The surface this nanobody covered was a helical patch with loops at its edges, where an exposed phenylalanine lay among charged and polar side chains. It belongs to a Fido domain-containing protein from the DPANN group of archaea. Every structure and effect on binding described here was computed, with nothing measured at the bench.

Target sequence: MLEKNEVIKMKKNGIIILDKEEIIETNKIFNSGKLINESLDFLEAKIKAKKLRKDIKESIAAIACIYWNEIIINHPFIDGNKRTSVEVMLNFLHSNNFRIKCEMNSLIYMSLKIANKDIPQEKLIAWVLEKLEARK

Starting nanobody: QVQLVESGGGLVQAGGSLRLSCAASGSTFDYYFMGWYRQAPGKERELVAAIDDSGTDIYYADSVKGRFTISRDNAKNTVYLQMNSLKPEDTAVYYCAAQEKDGGNFYWGQGTQVTVSS

Predicted structure:
Amino acid sequence: MLEKNEVIKMKKNGIIILDKEEIIETNKIFNSGKLINESLDFLEAKIKAKKLRKDIKESIAAIACIYWNEIIINHPFIDGNKRTSVEVMLNFLHSNNFRIKCEMNSLIYMSLKIANKDIPQEKLIAWVLEKLEARK
Amino acid sequence: QVQLVESGGGLVQAGGSLRLSCAASGSTFDYYFMGWYRQAPGKERELVAAIDDSGTDIYYADSVKGRFTISRDNAKNTVYLQMNSLKPEDTAVYYCAAQEKDGGNFYWGQGTQVTVSS
Repeated sequence: MLEKNEVIKMKKNGIIILDKEEIIETNKIFNSGKLINESLDFLEAKIKAKKLRKDIKESIAAIACIYWNEIIINHPFIDGNKRTSVEVMLNFLHSNNFRIKCEMNSLIYMSLKIANKDIPQEKLIAWVLEKLEARK
Repeated sequence: QVQLVESGGGLVQAGGSLRLSCAASGSTFDYYFMGWYRQAPGKERELVAAIDDSGTDIYYADSVKGRFTISRDNAKNTVYLQMNSLKPEDTAVYYCAAQEKDGGNFYWGQGTQVTVSS
């Protein structure tokens, strides 16, 4: 009856996508996982609908920034939204064999800029892309 | 702030078609990511289709892909859901939803009933 305890990964043209349940499970590390709005549905839809770029790294950076920005801005959880956004973004990168080369304090600082709406989306993508590197 | 009003729901036989409309009132409709949700009795609300502000990024749930078409007319501040080849499983209250671009406020319509008889 039950599948093995493996998480079924969604894919978009070879890119592994974290689904709503994976995001909820990530918030449970920091808080309750309880949602207070429907924004994760639109987050999933935006990612699934996103037109990919020729360069896979640019597509990865753009999607990573959707996870990071949308979770902070739309505040889907009672609490832990900033920490959840960073962890989800890092998990997305890791699942796709990338990592971001920067200190955690840089991620915290940028998360605060996102929350204050002090950084345009295109600049956030450029920042991530500059620090993005493939994993062995 | 935006108000959303759905219309076009009703009773239809299986295999039939309906077109839902969602009229938005308020400024800046061009800034909203728009979606259609549905909720059947005893079920959780599910997103069935969504469309971005320019109309270029479109999402469909697997259960409606190929049968439903979402579109928008920014001049009329209206989003549409064309529902073809309707099945009894499509019976639900359909809700229009809007989210501000780049995150922010989320708005709901009151819903319109769609009933598909066999």

Numbering runs sequentially along each chain, without an antibody scheme. At the start, the target's F42 was surrounded by the binder's F33 in CDR1, Y37 and L47 in the framework, and Q99 and F106 in CDR3. Each variant was built on the best design so far and compared with it.

The first variant combined Q99L and G103S in CDR3 and was expected to help. Glutamine had rested against the target's F42 and hydrogen-bonded to its K46 and N74. Leucine gave up those bonds and packed against target residues S39, F42 and N74, while the serine only grazed the target's I73. CDR2 also lost a backbone hydrogen bond and some packing. A nonpolar neighbor may suit F42 better, although neither substitution was tested alone. Both were carried forward.

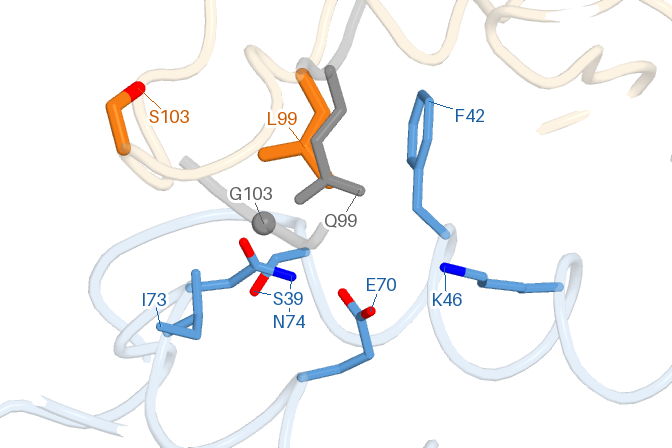
Q99L and G103S near the target's S39, F42, K46 and N74, with old side chains in gray, new ones in orange and target residues in blue. Dashes in these pictures mark polar contacts in a single prediction; the text goes by what most predictions agree on, which may be fewer bonds.

Pairing M34F in CDR1 with D102R in CDR3 was expected to hurt. Position 34 hardly reached the target's F42 with either side chain. Arginine still lay against the target's K117 but lost the backbone hydrogen bond made with aspartate there. Bringing two positive charges together may have contributed, and the pair was dropped.

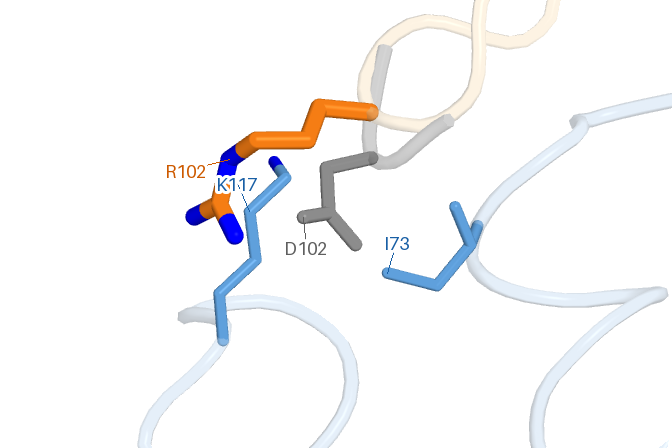
D102R beside the target's I73 and K117.

Next came D57G in CDR2 and G104Y in CDR3, also predicted to hurt. The tyrosine packed against the target's N74 and H75 and made a backbone hydrogen bond to its N37, while G57 had no steady contact. Despite new packing elsewhere, the binder's L99 came away from the target's S39 and F42, and its D102 lost a hydrogen bond. Gains at the rim apparently did not repay losses at the center.

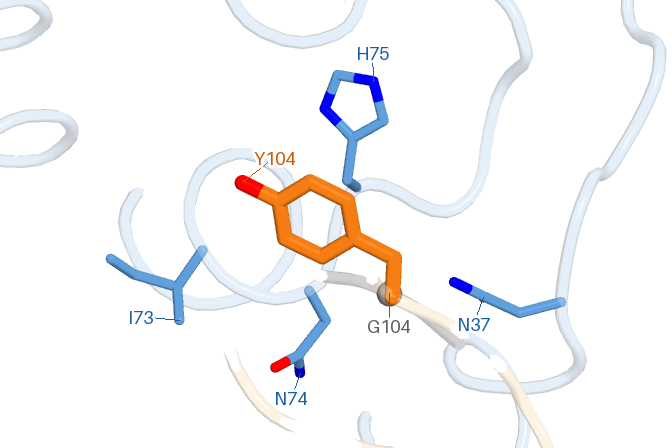
G104Y near the target's N37, N74 and H75, with the old binder laid onto the new pose.

On its own, Y59R in CDR2 was expected to hurt badly. Tyrosine had lain across the target's A45 and K48, and with arginine the binder could no longer be placed reliably. An aromatic ring plausibly suits an alanine and the carbon chain of a lysine better than another positive charge does.

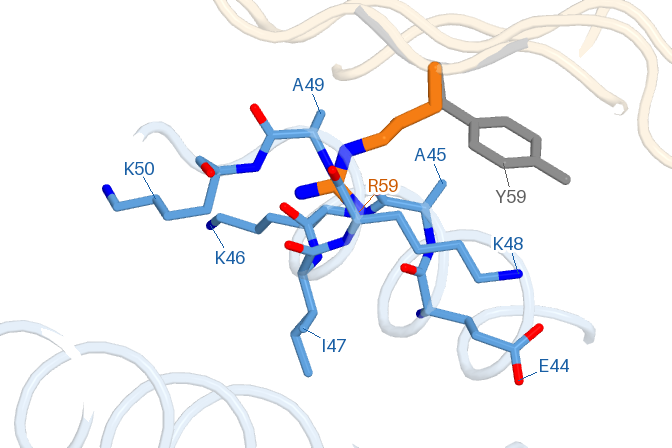
Y59R near the target's A45, K48 and A49, with the variant laid onto the earlier design's pose.

Putting Y59D together with G35N in CDR1 was likewise expected to do serious harm. No dependable pose emerged. Both charges had now fared poorly at position 59, suggesting that losing the ring mattered more than the sign of the charge. However, asparagine also added bulk near the target's F42, so the blame could not be assigned.

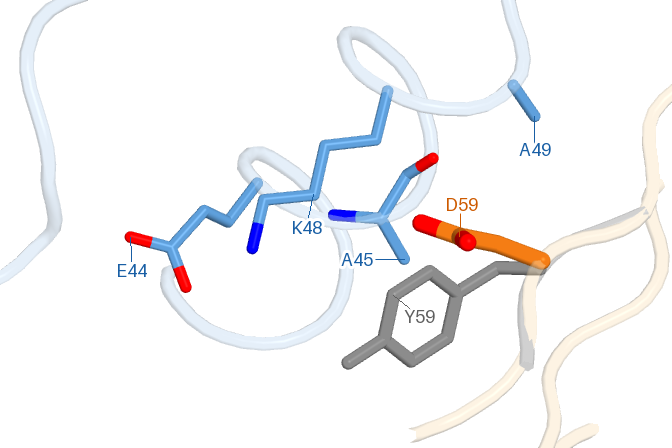
Y59D near the target's A45 and K48, superimposed on the earlier design's pose.

F33V in CDR1 with F106L in CDR3 was expected to hurt. Valine kept contact with the target's F42 but no longer reached its K46. Leucine retained the contacts with target residues E38 and F42, though the binder's L99 lost its packing on the target's S39. The smaller side chains probably covered this patch less fully than the two rings had.

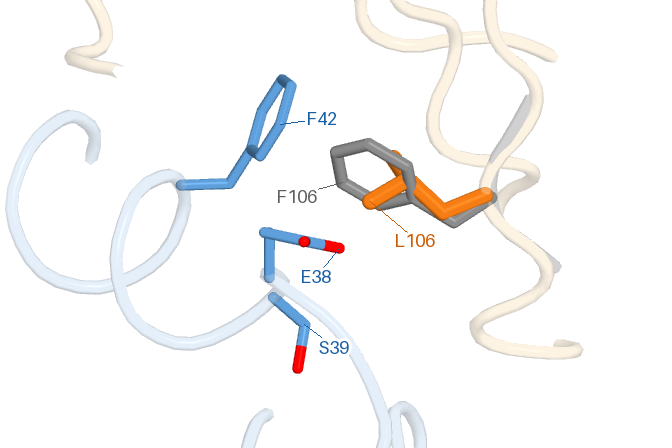
F106L beside the target's E38, S39 and F42.

The single substitution S103D in CDR3 was expected to make little difference. Serine had only brushed the target's I73, whereas aspartate formed a salt bridge with its K117. Meanwhile, the binder's D102 stopped packing against that lysine. An exposed salt bridge competes with water, and this one may simply have replaced one modest interaction with another. Serine stayed.

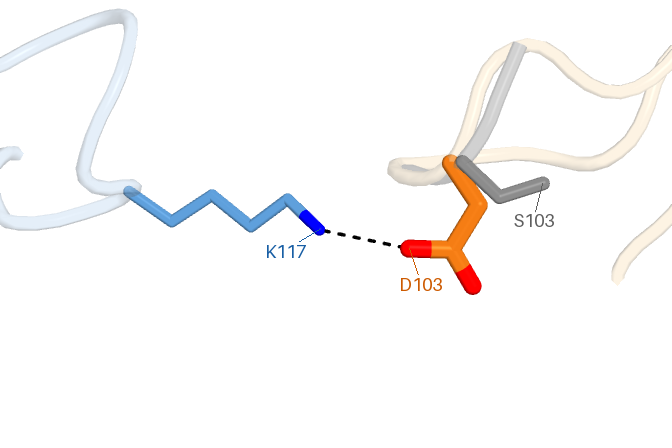
S103D and the target's K117.

A variant carrying T56I and D57G in CDR2 plus L99I in CDR3 was predicted to hurt greatly. The two CDR2 residues had only skimmed the target, while leucine had sat against its S39, F42 and N74. Isoleucine branches closer to the backbone and might fit that spot poorly, but with three substitutions and no trustworthy pose, this remained a guess.

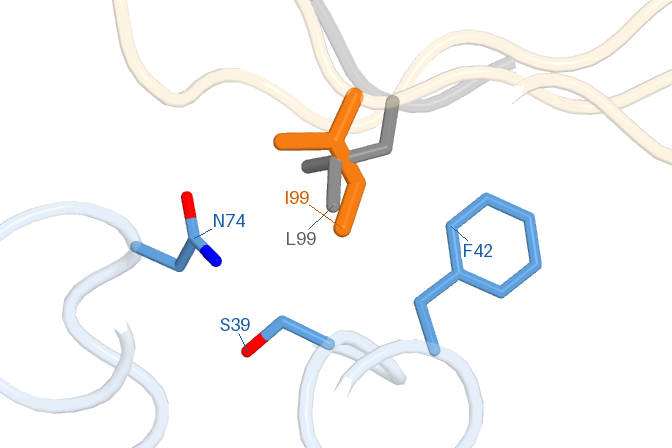
L99I among the target's S39, F42 and N74.

Heavy damage was also expected from F33I and G35R in CDR1 combined with T56D in CDR2. Phenylalanine had covered the target's F42 and K46, and glycine had sat just within reach of F42. The variant had no reliable pose to inspect, but removing a ring and inserting a long, charged side chain could have disrupted the pocket that received F42.

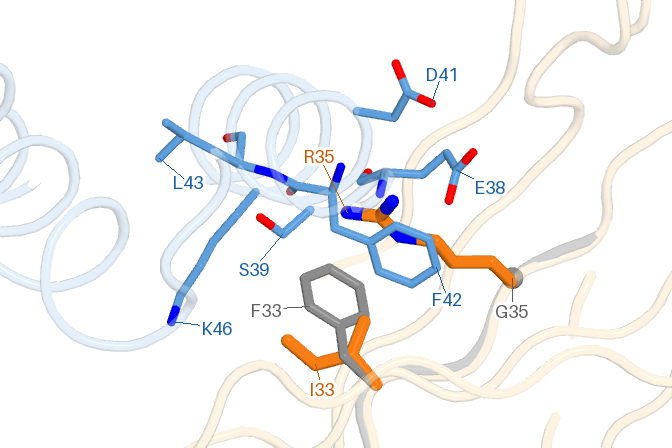
F33I and G35R near the target's D41, F42 and K46, overlaid on the earlier design's pose.

F106S, alone in CDR3, was expected to hurt. The ring had packed against the target's E38 and F42, whereas serine made only glancing contact with its N37 and E38. The binder's L99 also lost its packing against the target's N74. This isolated change suggested that position 106 needed nonpolar bulk to reach F42.

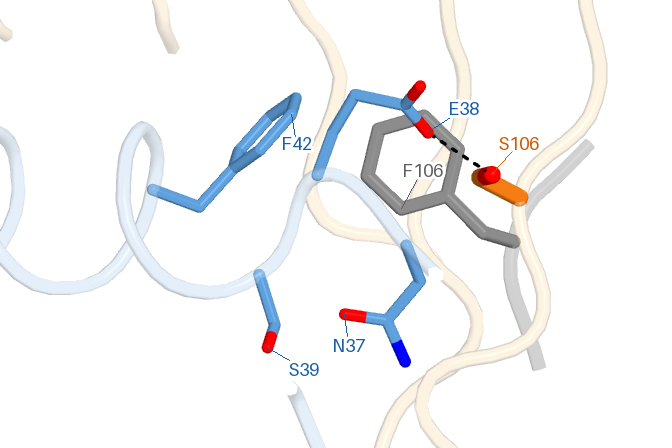
F106S near the target's N37, E38, S39 and F42.

G35N in CDR1 returned alongside L99I and G104N in CDR3, and the combination was expected to hurt severely. The binder again lacked a convincing placement. Two of the substitutions altered residues bordering the target's F42, and both had appeared in earlier large setbacks. That cast suspicion on them, though neither was ever tried alone.

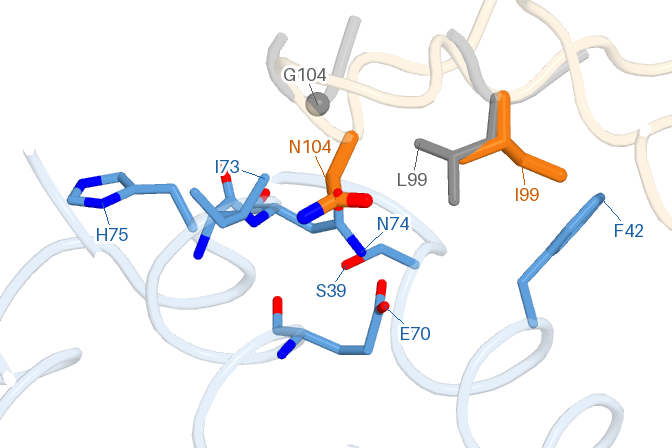
L99I and G104N near the target's F42, I73 and N74, with the variant placed on the earlier design's pose.

G104P in CDR3 was expected to help. Glycine had lightly touched the target's N37, I73 and N74. With proline, the backbone formed a hydrogen bond to N37, although the binder's D102 lost its packing against the target's K117. Tyrosine here had made such a bond too, in a variant that fared worse, so the bond was no guarantee. Proline may have steadied the loop without disturbing the binder's L99, and it joined the best design so far.

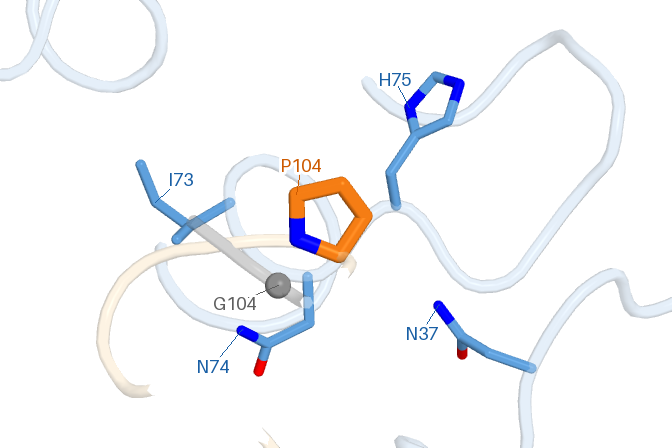
G104P beside the target's N37, I73, N74 and H75.

Together, D30I in CDR1 and G55S and D57Y in CDR2 were predicted to help. Positions 30 and 55 had no lasting target contact before or after. At position 57, a salt bridge to the target's K50 gave way to packing across its K46, A49 and K50. The binder's Y32 also gained hydrogen bonds to the target's K46 and E70, while binder residues Y37 and D102 lost packing on F42 and a backbone bond to K117, respectively. The new ring seemed the likeliest contributor, but it was not isolated, and all three substitutions were kept.

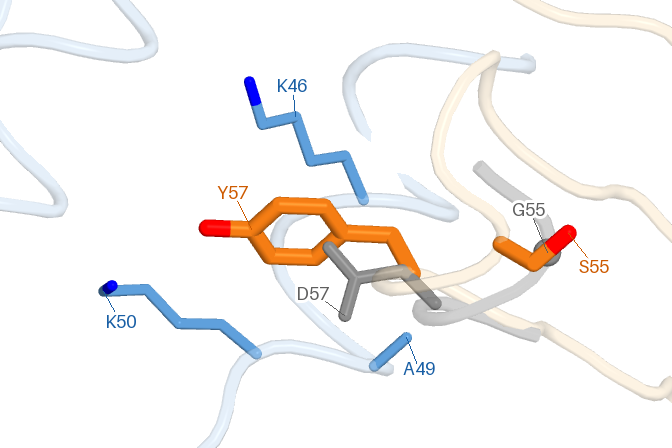
D57Y and G55S near the target's K46, A49 and K50.

Changing two CDR3 neighbors through D102I and S103H was expected to hurt. Aspartate had lain against the target's K117 again in the best design so far, but isoleucine scarcely reached it. Histidine lost serine's faint contacts with the target's I73 and N74. Although the binder's P104 gained packing on N74, removing an acidic partner for the lysine may have cost more.

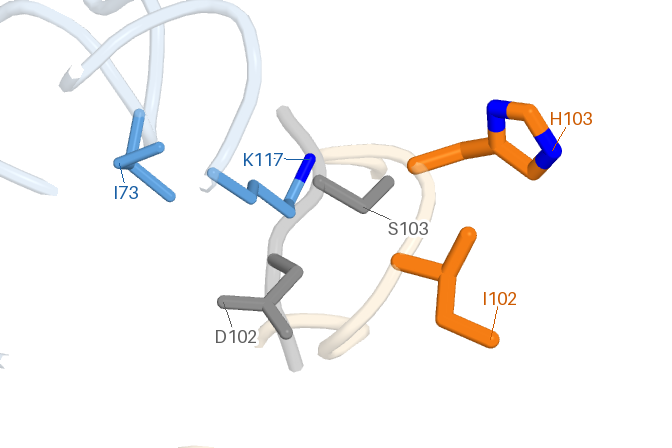
D102I and S103H beside the target's I73 and K117.

With L99G in CDR3, binding was expected to suffer greatly. Leucine had packed against the target's S39, F42 and N74, and glycine held no steady contact at all. Removing the side chain probably left a hollow in the middle of the interface and may have loosened the loop.

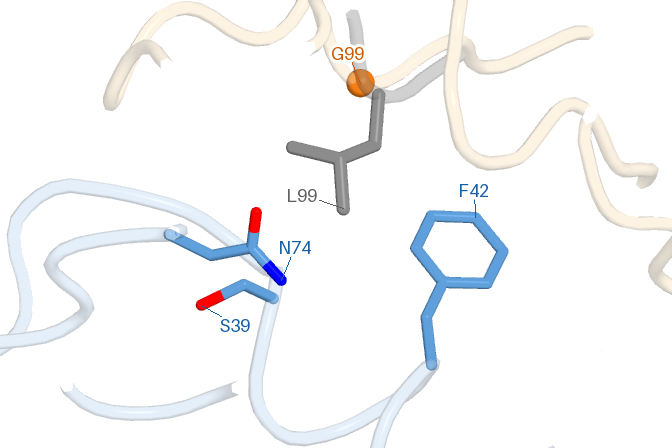
L99G with the target's S39, F42 and N74.

The best design overall carried D30I, G55S, D57Y, Q99L, G103S and G104P. It had a confidently modelled interface and was predicted to bind far better than the starting nanobody.

Final sequence: QVQLVESGGGLVQAGGSLRLSCAASGSTFIYYFMGWYRQAPGKERELVAAIDDSSTYIYYADSVKGRFTISRDNAKNTVYLQMNSLKPEDTAVYYCAALEKDSPNFYWGQGTQVTVSS

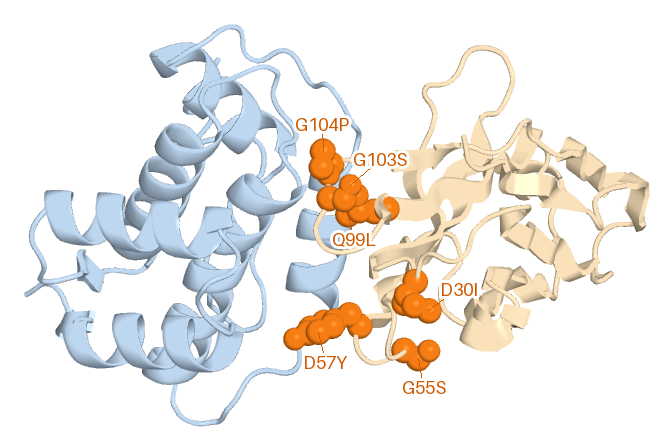
The whole final complex, with the target in pale blue, the binder in pale orange and side chains that differ from the start as orange spheres.

Above all, the predictions favored a snug, nonpolar enclosure for the target's F42, built from the binder's F33, L47, A50, L99 and F106. Single substitutions supported leucine at 99 and a large hydrophobic side chain at 106 most directly. Farther along the helix, they favored tyrosines at binder positions 57 and 59, lying across the target's alanines and lysines, with firmer evidence for 59. Around the rim, the preferred design had proline at 104 by the target's N37, aspartate at 102 by its K117, and tyrosines at 32 and 37 hydrogen-bonding to its charged side chains.

The predictions argued against putting a charge at binder position 59 or shrinking the side chains around the target's F42. More tentatively, since these changes came only in combinations, they discouraged replacing glycine at 35, using isoleucine at 99 and removing the acid at 102.